Designing a minibinder for the Death on curing protein

The target is the Death on curing protein from Micromonosporaceae.

Target sequence: MDLIDQHERDAAEHLAAHGLRVDAGCVPIVRDILIRETRHEADFYAGTGTVPGNTELMRICAVQLWHAGAVEDALLLSRARGTSMDATGAIDAELMLGAGVARTQEYVSALRTDEARQILDEIAWV

Starting binder sequence: MTFEELVERFRRRKGDPGSEKKLRDALYAAVDFAAPSPRSRNPYSSEEEAREYLIEEMGLTEEEADAILAAVLR

Modelled complex:
Amino acid sequence: MDLIDQHERDAAEHLAAHGLRVDAGCVPIVRDILIRETRHEADFYAGTGTVPGNTELMRICAVQLWHAGAVEDALLLSRARGTSMDATGAIDAELMLGAGVARTQEYVSALRTDEARQILDEIAWV
Amino acid sequence: MTFEELVERFRRRKGDPGSEKKLRDALYAAVDFAAPSPRSRNPYSSEEEAREYLIEEMGLTEEEADAILAAVLR
């Protein structure tokens, strides 16, 4: 099974096991998966890793976190989106807004970081 | 339901050698069609519209489409 088939199978297995509305107790597992795949994608495009991230799985995790609605996940999703053009295309900016536009803008603005400014720019067009 | 359980249901279709890939494609279509995202434009797209897509565009039976949607949308 080549890498593309393996990535599609892994994403399908995760989706079938959890659905899009994961149990609250499983949300940390979803975050861990997203963080792992984000690191693989970042390392691959930096030239320090040999296996790219599974962008199909990253998309599913993003939808799951959007439904969970924790405002802090906007940070994880922005980092994931920023790893590559494929990740940007897989994870639409709207998925950073699971807690809603106003709540997300308020939370992110209070951080007062360059990362926060980038997130505000990303969601301004949504 | 596990991915293996879904595969077993799809294997009961008569001799389709691509049935696992078709299952994966159907799961993805359910996400793309029913999930909120800018490409779908409409996070309120109904389960009925997703079901119709799985049957009419992807060629699944009603039972297969219902199983896919039950796994994805729960």

All structures and binding outcomes here come from computation, and none has been measured.

What does p.Arg39Ser do in a loop of the starting binder? Computed binding goes down. Arg39 hydrogen bonds to the backbone of target Gly89, despite sitting near the like charge of target Arg59. Serine may be too short to keep that bond, though the model cannot place this design reliably.

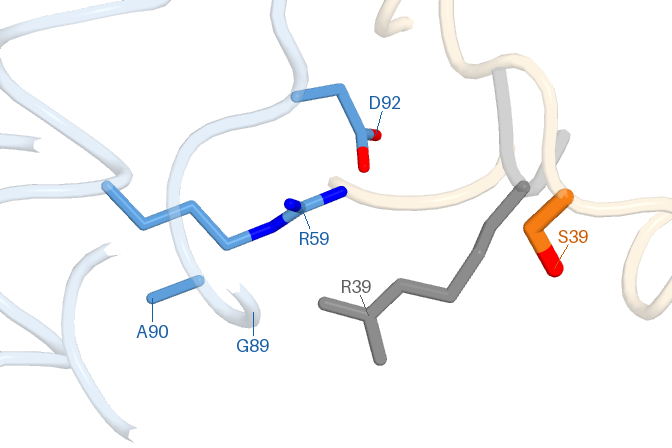
p.Arg39Ser near target Arg59, Gly89 and Asp92, with the old side chain gray, the new one orange and target residues blue. Here and below, any dashes link polar atoms that lie close in one sampled model; the text goes by what most predictions agree on, which may be fewer bonds.

How does p.Glu20His + p.Arg24Phe + p.Tyr28Leu + p.Ala35Thr fare, in and just after helix 2? It is predicted to diminish binding. The binder shifts, giving up the salt bridges from Glu20 to target Arg9 and from Arg24 to target Asp5 and Glu8. Leu28 only grazes target Glu56, where tyrosine packed against three residues. Any of these losses could contribute.

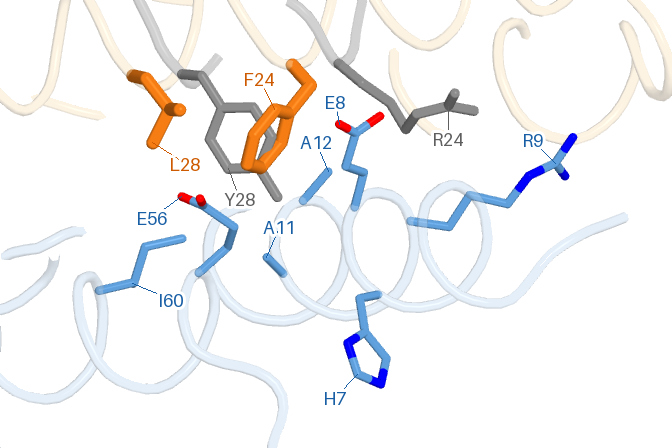
p.Arg24Phe + p.Tyr28Leu near target Glu8, Arg9, Ala12 and Glu56.

What about p.Thr2Phe + p.Phe3Trp + p.Glu20Gln + p.Pro38Tyr? Computed binding drops sharply, and no dependable pose emerges. In the starting design, Phe3 lies against target Arg9, Ala12, Glu13 and Ala16, and Pro38 against target Asp92 and Glu94. Larger rings may crowd these spots, while Gln20 lacks the charge for a salt bridge.

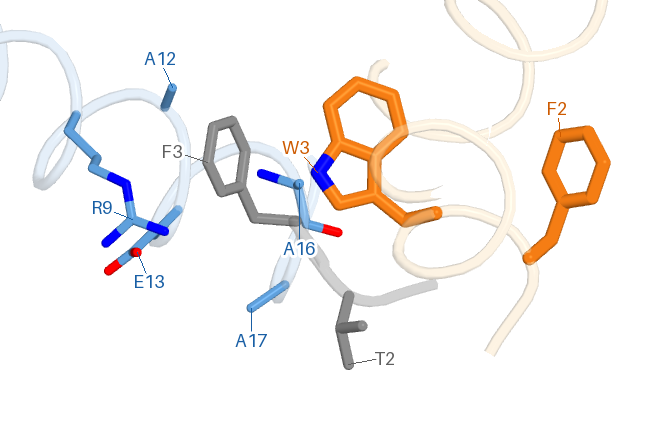
p.Thr2Phe + p.Phe3Trp near target Arg9, Ala12, Glu13 and Ala16, with the variant overlaid on the earlier pose.

What happens with p.Arg24Lys alone? Computed binding goes down steeply, leaving the binder's placement uncertain. Besides its salt bridges, Arg24 packs against target Glu8, Arg9 and Ala12. Lysine keeps the charge, so arginine's broad, flat end and its several hydrogen bond donors may be what matters.

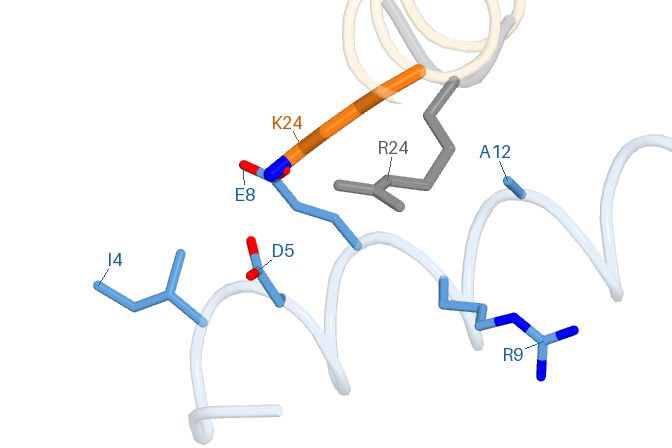
p.Arg24Lys near target Asp5, Glu8, Arg9 and Ala12, with the variant overlaid on the earlier pose.

Where does p.Glu20Asp + p.Pro36Ile + p.Pro38Asn + p.Leu73Glu lead? Computed binding falls, with no trustworthy pose. The mutations shorten the acid that pairs with target Arg9 and remove two prolines, including the one resting on target Trp66. A floppier loop is one possible cause.

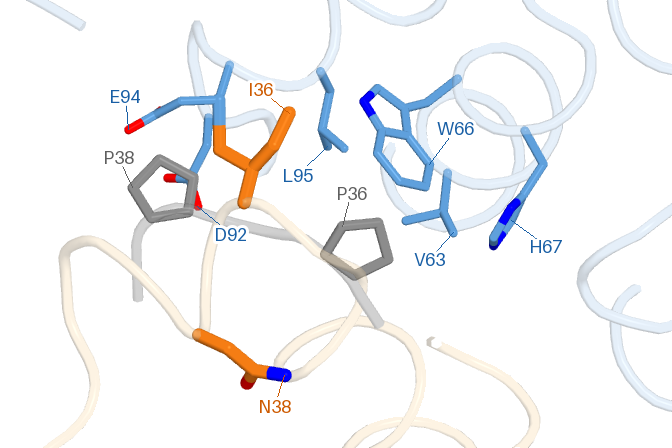
p.Pro36Ile + p.Pro38Asn near target Trp66, Asp92 and Glu94.

How does the binder respond to p.Arg39Glu? The mutation is predicted to diminish binding. An acid might seem a natural neighbour for target Arg59, but glutamate cannot donate a hydrogen bond to target Gly89 and could repel target Asp92. The pose is too uncertain to confirm either idea.

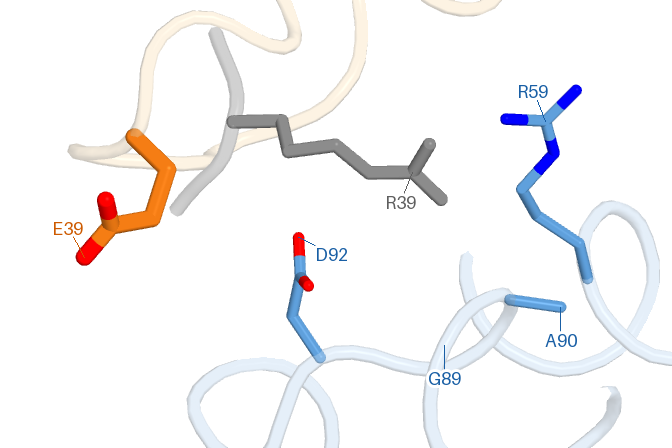
p.Arg39Glu near target Arg59, Gly89 and Asp92.

What comes of p.Met1Phe + p.Ala35Asp + p.Pro36Leu + p.Arg74Ile? Computed binding goes down, again without a reliable pose. Asp35 puts a charge where alanine touched the hydrophobic target Val63, and isoleucine cannot copy Arg74's side-chain hydrogen bonds to the backbone of target Ala16 and Ala17. The individual effects cannot be separated.

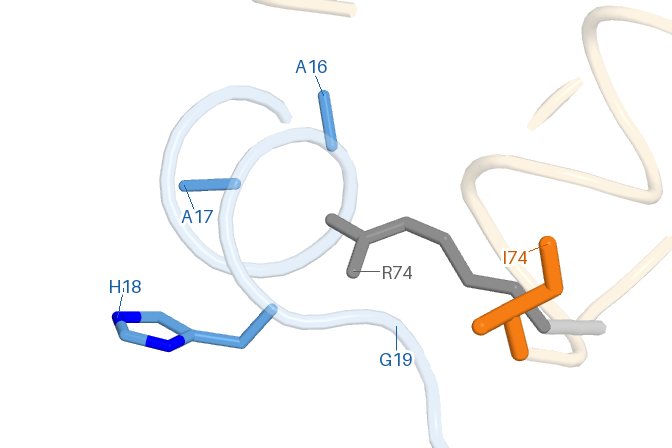
p.Arg74Ile near target Ala16, Ala17 and His18.

What does p.Tyr28Phe do in helix 2? Computed binding goes up greatly. The ring loses its hydrogen bond to the backbone of target Glu8, but keeps packing on target Glu8, Ala11 and Glu56 and adds Ala12 and Ile60. Binder Val31 also reaches target Arg59 and Val63. Without the hydroxyl, the ring probably settles more snugly into a largely nonpolar spot. This becomes the best design so far, and the next mutations build on it.

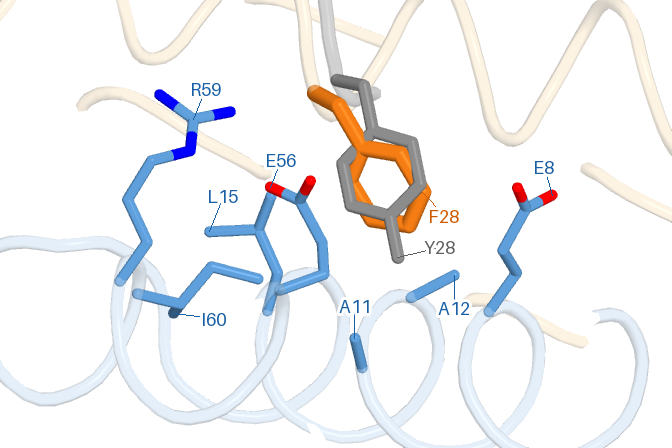
p.Tyr28Phe near target Glu8, Ala11, Ala12, Glu56 and Ile60.

And p.Glu20Tyr, earlier in the same helix? It is predicted to diminish binding severely. Tyrosine packs on target Arg9 but cannot form glutamate's salt bridge. Two more bridges disappear, from binder Lys21 to target Glu8 and from binder Arg24 to target Asp5, suggesting that the ring disturbs the whole charged patch.

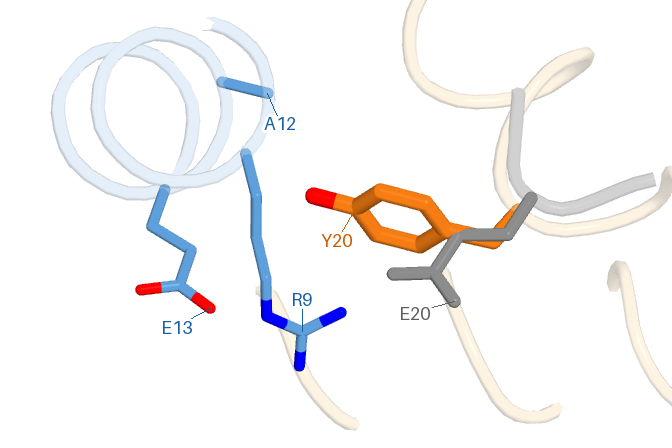
p.Glu20Tyr near target Arg9, Ala12 and Glu13.

How does p.Leu27Met, also in helix 2, turn out? Computed binding goes up. Leucine touches only target Ala12 at this stage, whereas methionine spans Ala12, Leu15 and Ala16, although binder Phe3 lets go of Ala16. A long, flexible side chain seems to suit this shallow hydrophobic surface. Met27 joins Phe28 in the best design so far.

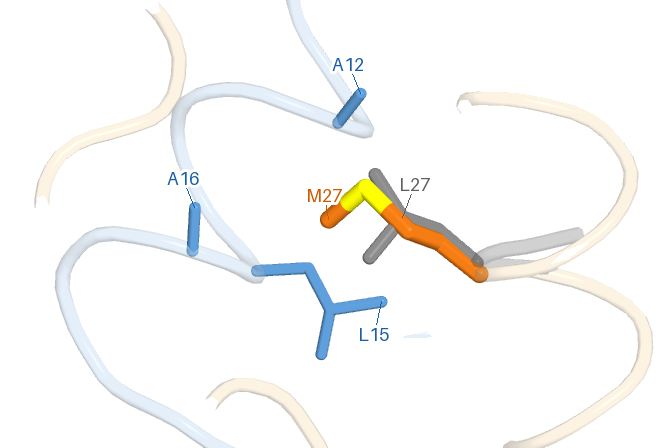
p.Leu27Met near target Ala12, Leu15 and Ala16.

What follows from p.Asp25Val + p.Tyr44His + p.Val72Ala + p.Arg74Tyr? Computed binding plunges and the binder shifts. Val72 had packed on target Leu15 and Leu20, and Arg74 had hydrogen bonded along the target backbone from Ala16 to Arg21. Nearly all of this vanishes, as does Tyr44's contact with target Trp66. Losing the C-terminal anchor is a plausible cause.

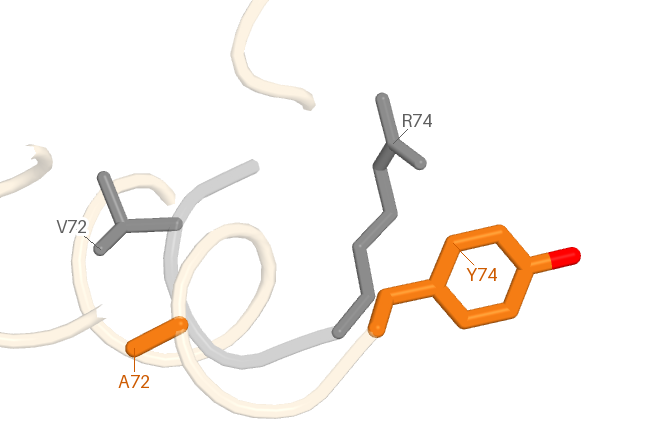
p.Val72Ala + p.Arg74Tyr, with the old binder overlaid on the new pose and no target residue close enough to draw.

What is the effect of p.Met1Val + p.Lys21His + p.Arg24Tyr + p.Arg39Tyr? Computed binding holds about level, and the mutations are not kept. His21 and Tyr24 trade salt bridges for hydrogen bonds to target Glu8 and Arg9, respectively, and Tyr24 preserves arginine's packing. These contacts may offset the lost bridges, which include Glu20's. Arg39 already has no lasting target contact by now, which may explain why replacing it is tolerated.

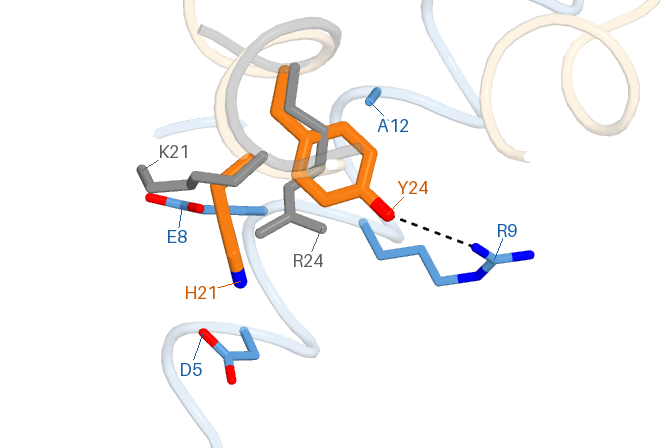
p.Lys21His + p.Arg24Tyr near target Asp5, Glu8, Arg9 and Ala12.

What does p.Glu62Pro do in helix 4? Computed binding is essentially unchanged. Proline can disrupt a helix, but neither residue keeps contact with the target here. Glu62 stays.

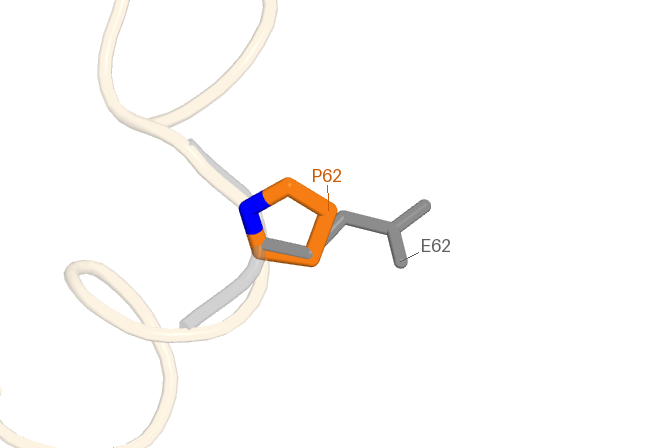
p.Glu62Pro, with no target residue close enough to draw.

How about p.Phe3Tyr + p.Lys14Leu + p.Lys21Glu + p.Ala50Leu? Together they are predicted to boost binding. Tyr3, in helix 1, adds target Arg9 to its packing on Ala12 and Glu13, while binder Ser37 and Arg41 gain contacts with target Arg59. The other three new residues make no lasting target contact, and Lys21's bridge to target Glu8 is gone. No single mutation can take the credit, and all four pass into the best design so far.

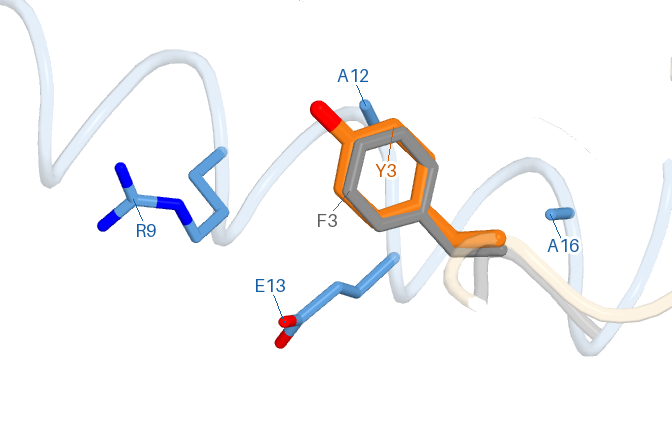
p.Phe3Tyr near target Arg9, Ala12 and Glu13.

What happens with p.Met1Leu + p.Glu20Asn + p.Asp32Ser + p.Ala35Phe? Computed binding goes down heavily, and the model finds no convincing pose. The acids that paired with target Arg9 and Arg59 are both removed, and Phe35 may be too bulky for alanine's place against target Val63.

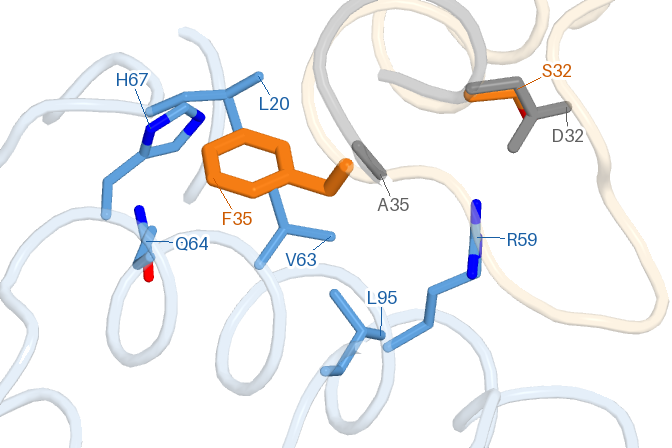
p.Asp32Ser + p.Ala35Phe near target Arg59 and Val63, with the variant overlaid on the earlier pose.

Where does p.Asp32Glu leave things? Computed binding hardly moves. Both acids form the salt bridge with target Arg59, so the extra length appears unimportant. Asp32 is retained.

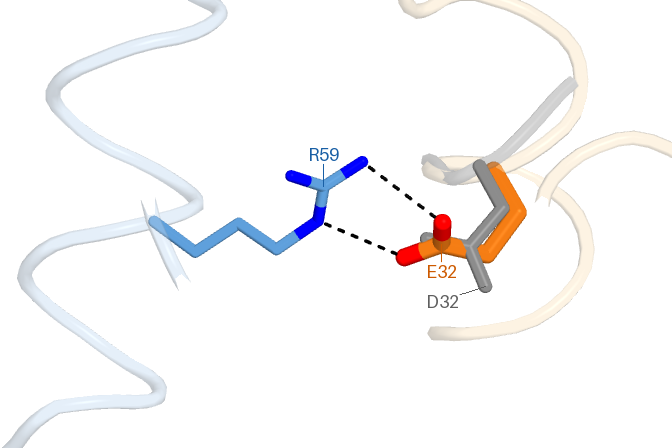
p.Asp32Glu beside target Arg59.

How does p.Met27Phe compare? It is predicted to diminish binding. The ring touches the same target residues, Ala12, Leu15 and Ala16, so the contacts do not explain the drop. A rigid ring may simply fit less comfortably than methionine.

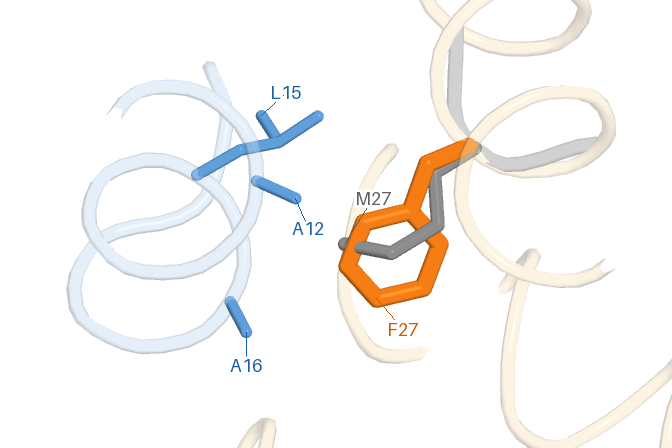
p.Met27Phe near target Ala12, Leu15 and Ala16.

What does p.Tyr3Trp + p.Glu4Asn + p.Asp32Trp + p.Arg41His bring? Computed binding falls a long way. Trp3 loses target Arg9, and Trp32 packs on target Arg59 without a salt bridge. His41 keeps just a hydrogen bond to target Asp92, where arginine had a salt bridge and also bonded to the backbone of target Gly89. Removing Glu4's like-charge pairing with target Glu13 apparently cannot compensate.

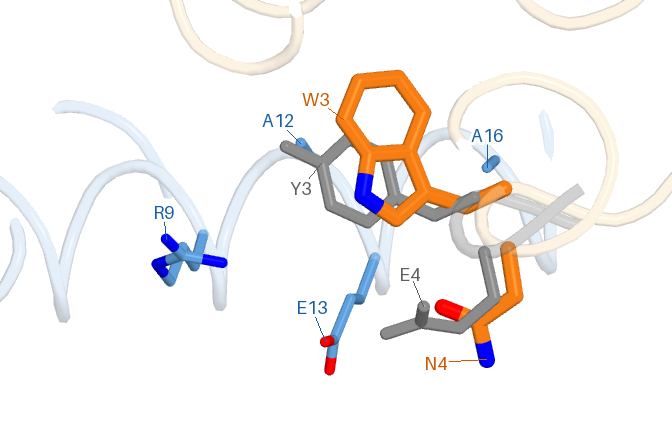
p.Tyr3Trp + p.Glu4Asn near target Arg9, Ala12 and Glu13.

What about p.Tyr3Ile on its own? Computed binding goes down. Isoleucine touches only target Ala16, giving up Arg9, Ala12 and Glu13. The shorter, branched side chain probably cannot cover this stretch of helix as a ring does.

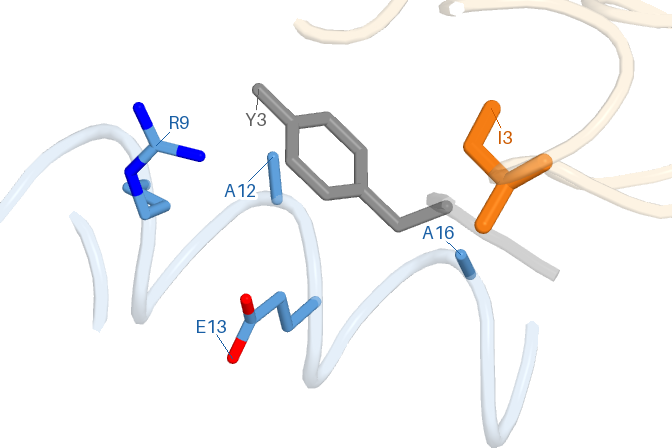
p.Tyr3Ile near target Arg9, Ala12, Glu13 and Ala16.

The best design overall carries p.Phe3Tyr + p.Lys14Leu + p.Lys21Glu + p.Leu27Met + p.Tyr28Phe + p.Ala50Leu. Its computed binding is far above that of the starting design, and its interface is modelled with confidence.

Final binder sequence: MTYEELVERFRRRLGDPGSEEKLRDAMFAAVDFAAPSPRSRNPYSSEEELREYLIEEMGLTEEEADAILAAVLR

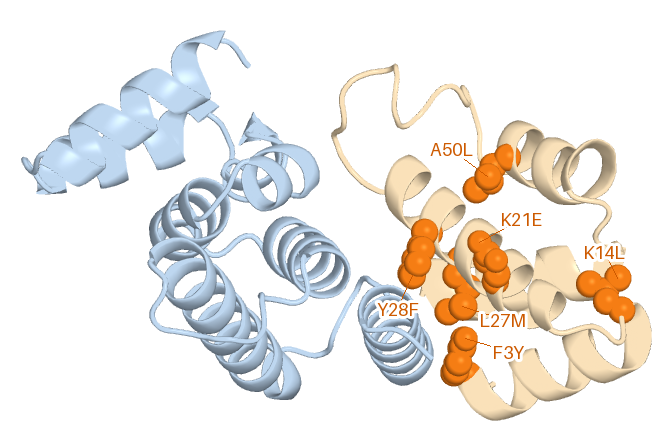
The final complex, with the target pale blue, the binder pale orange and side chains that differ from the start as orange spheres.

The predictions favor a well-fitted hydrophobic core on the binder's helix 2: phenylalanine at 28 against target Ala11 and Ala12, methionine at 27 across Ala12, Leu15 and Ala16, and valine at 31 on Leu15 and Leu20. Beside it, position 3 suits a single aromatic ring. Around that core, they favor glutamate at 20 for target Arg9, either acid at 32 for target Arg59, and arginine at 24 for target Asp5 and Glu8, although tyrosine at 24 is tolerated alongside other mutations.

With support only from contacts and combined mutations, the predictions also favor keeping a small Ala35, Pro36, Pro38 and Arg41 in the binder's loop, and Val72 and Arg74 at its C terminus. They argue against tyrosine at 20 or 28, lysine at 24, phenylalanine at 27 and isoleucine at 3, and against serine or glutamate at 39 while that position still reaches the target.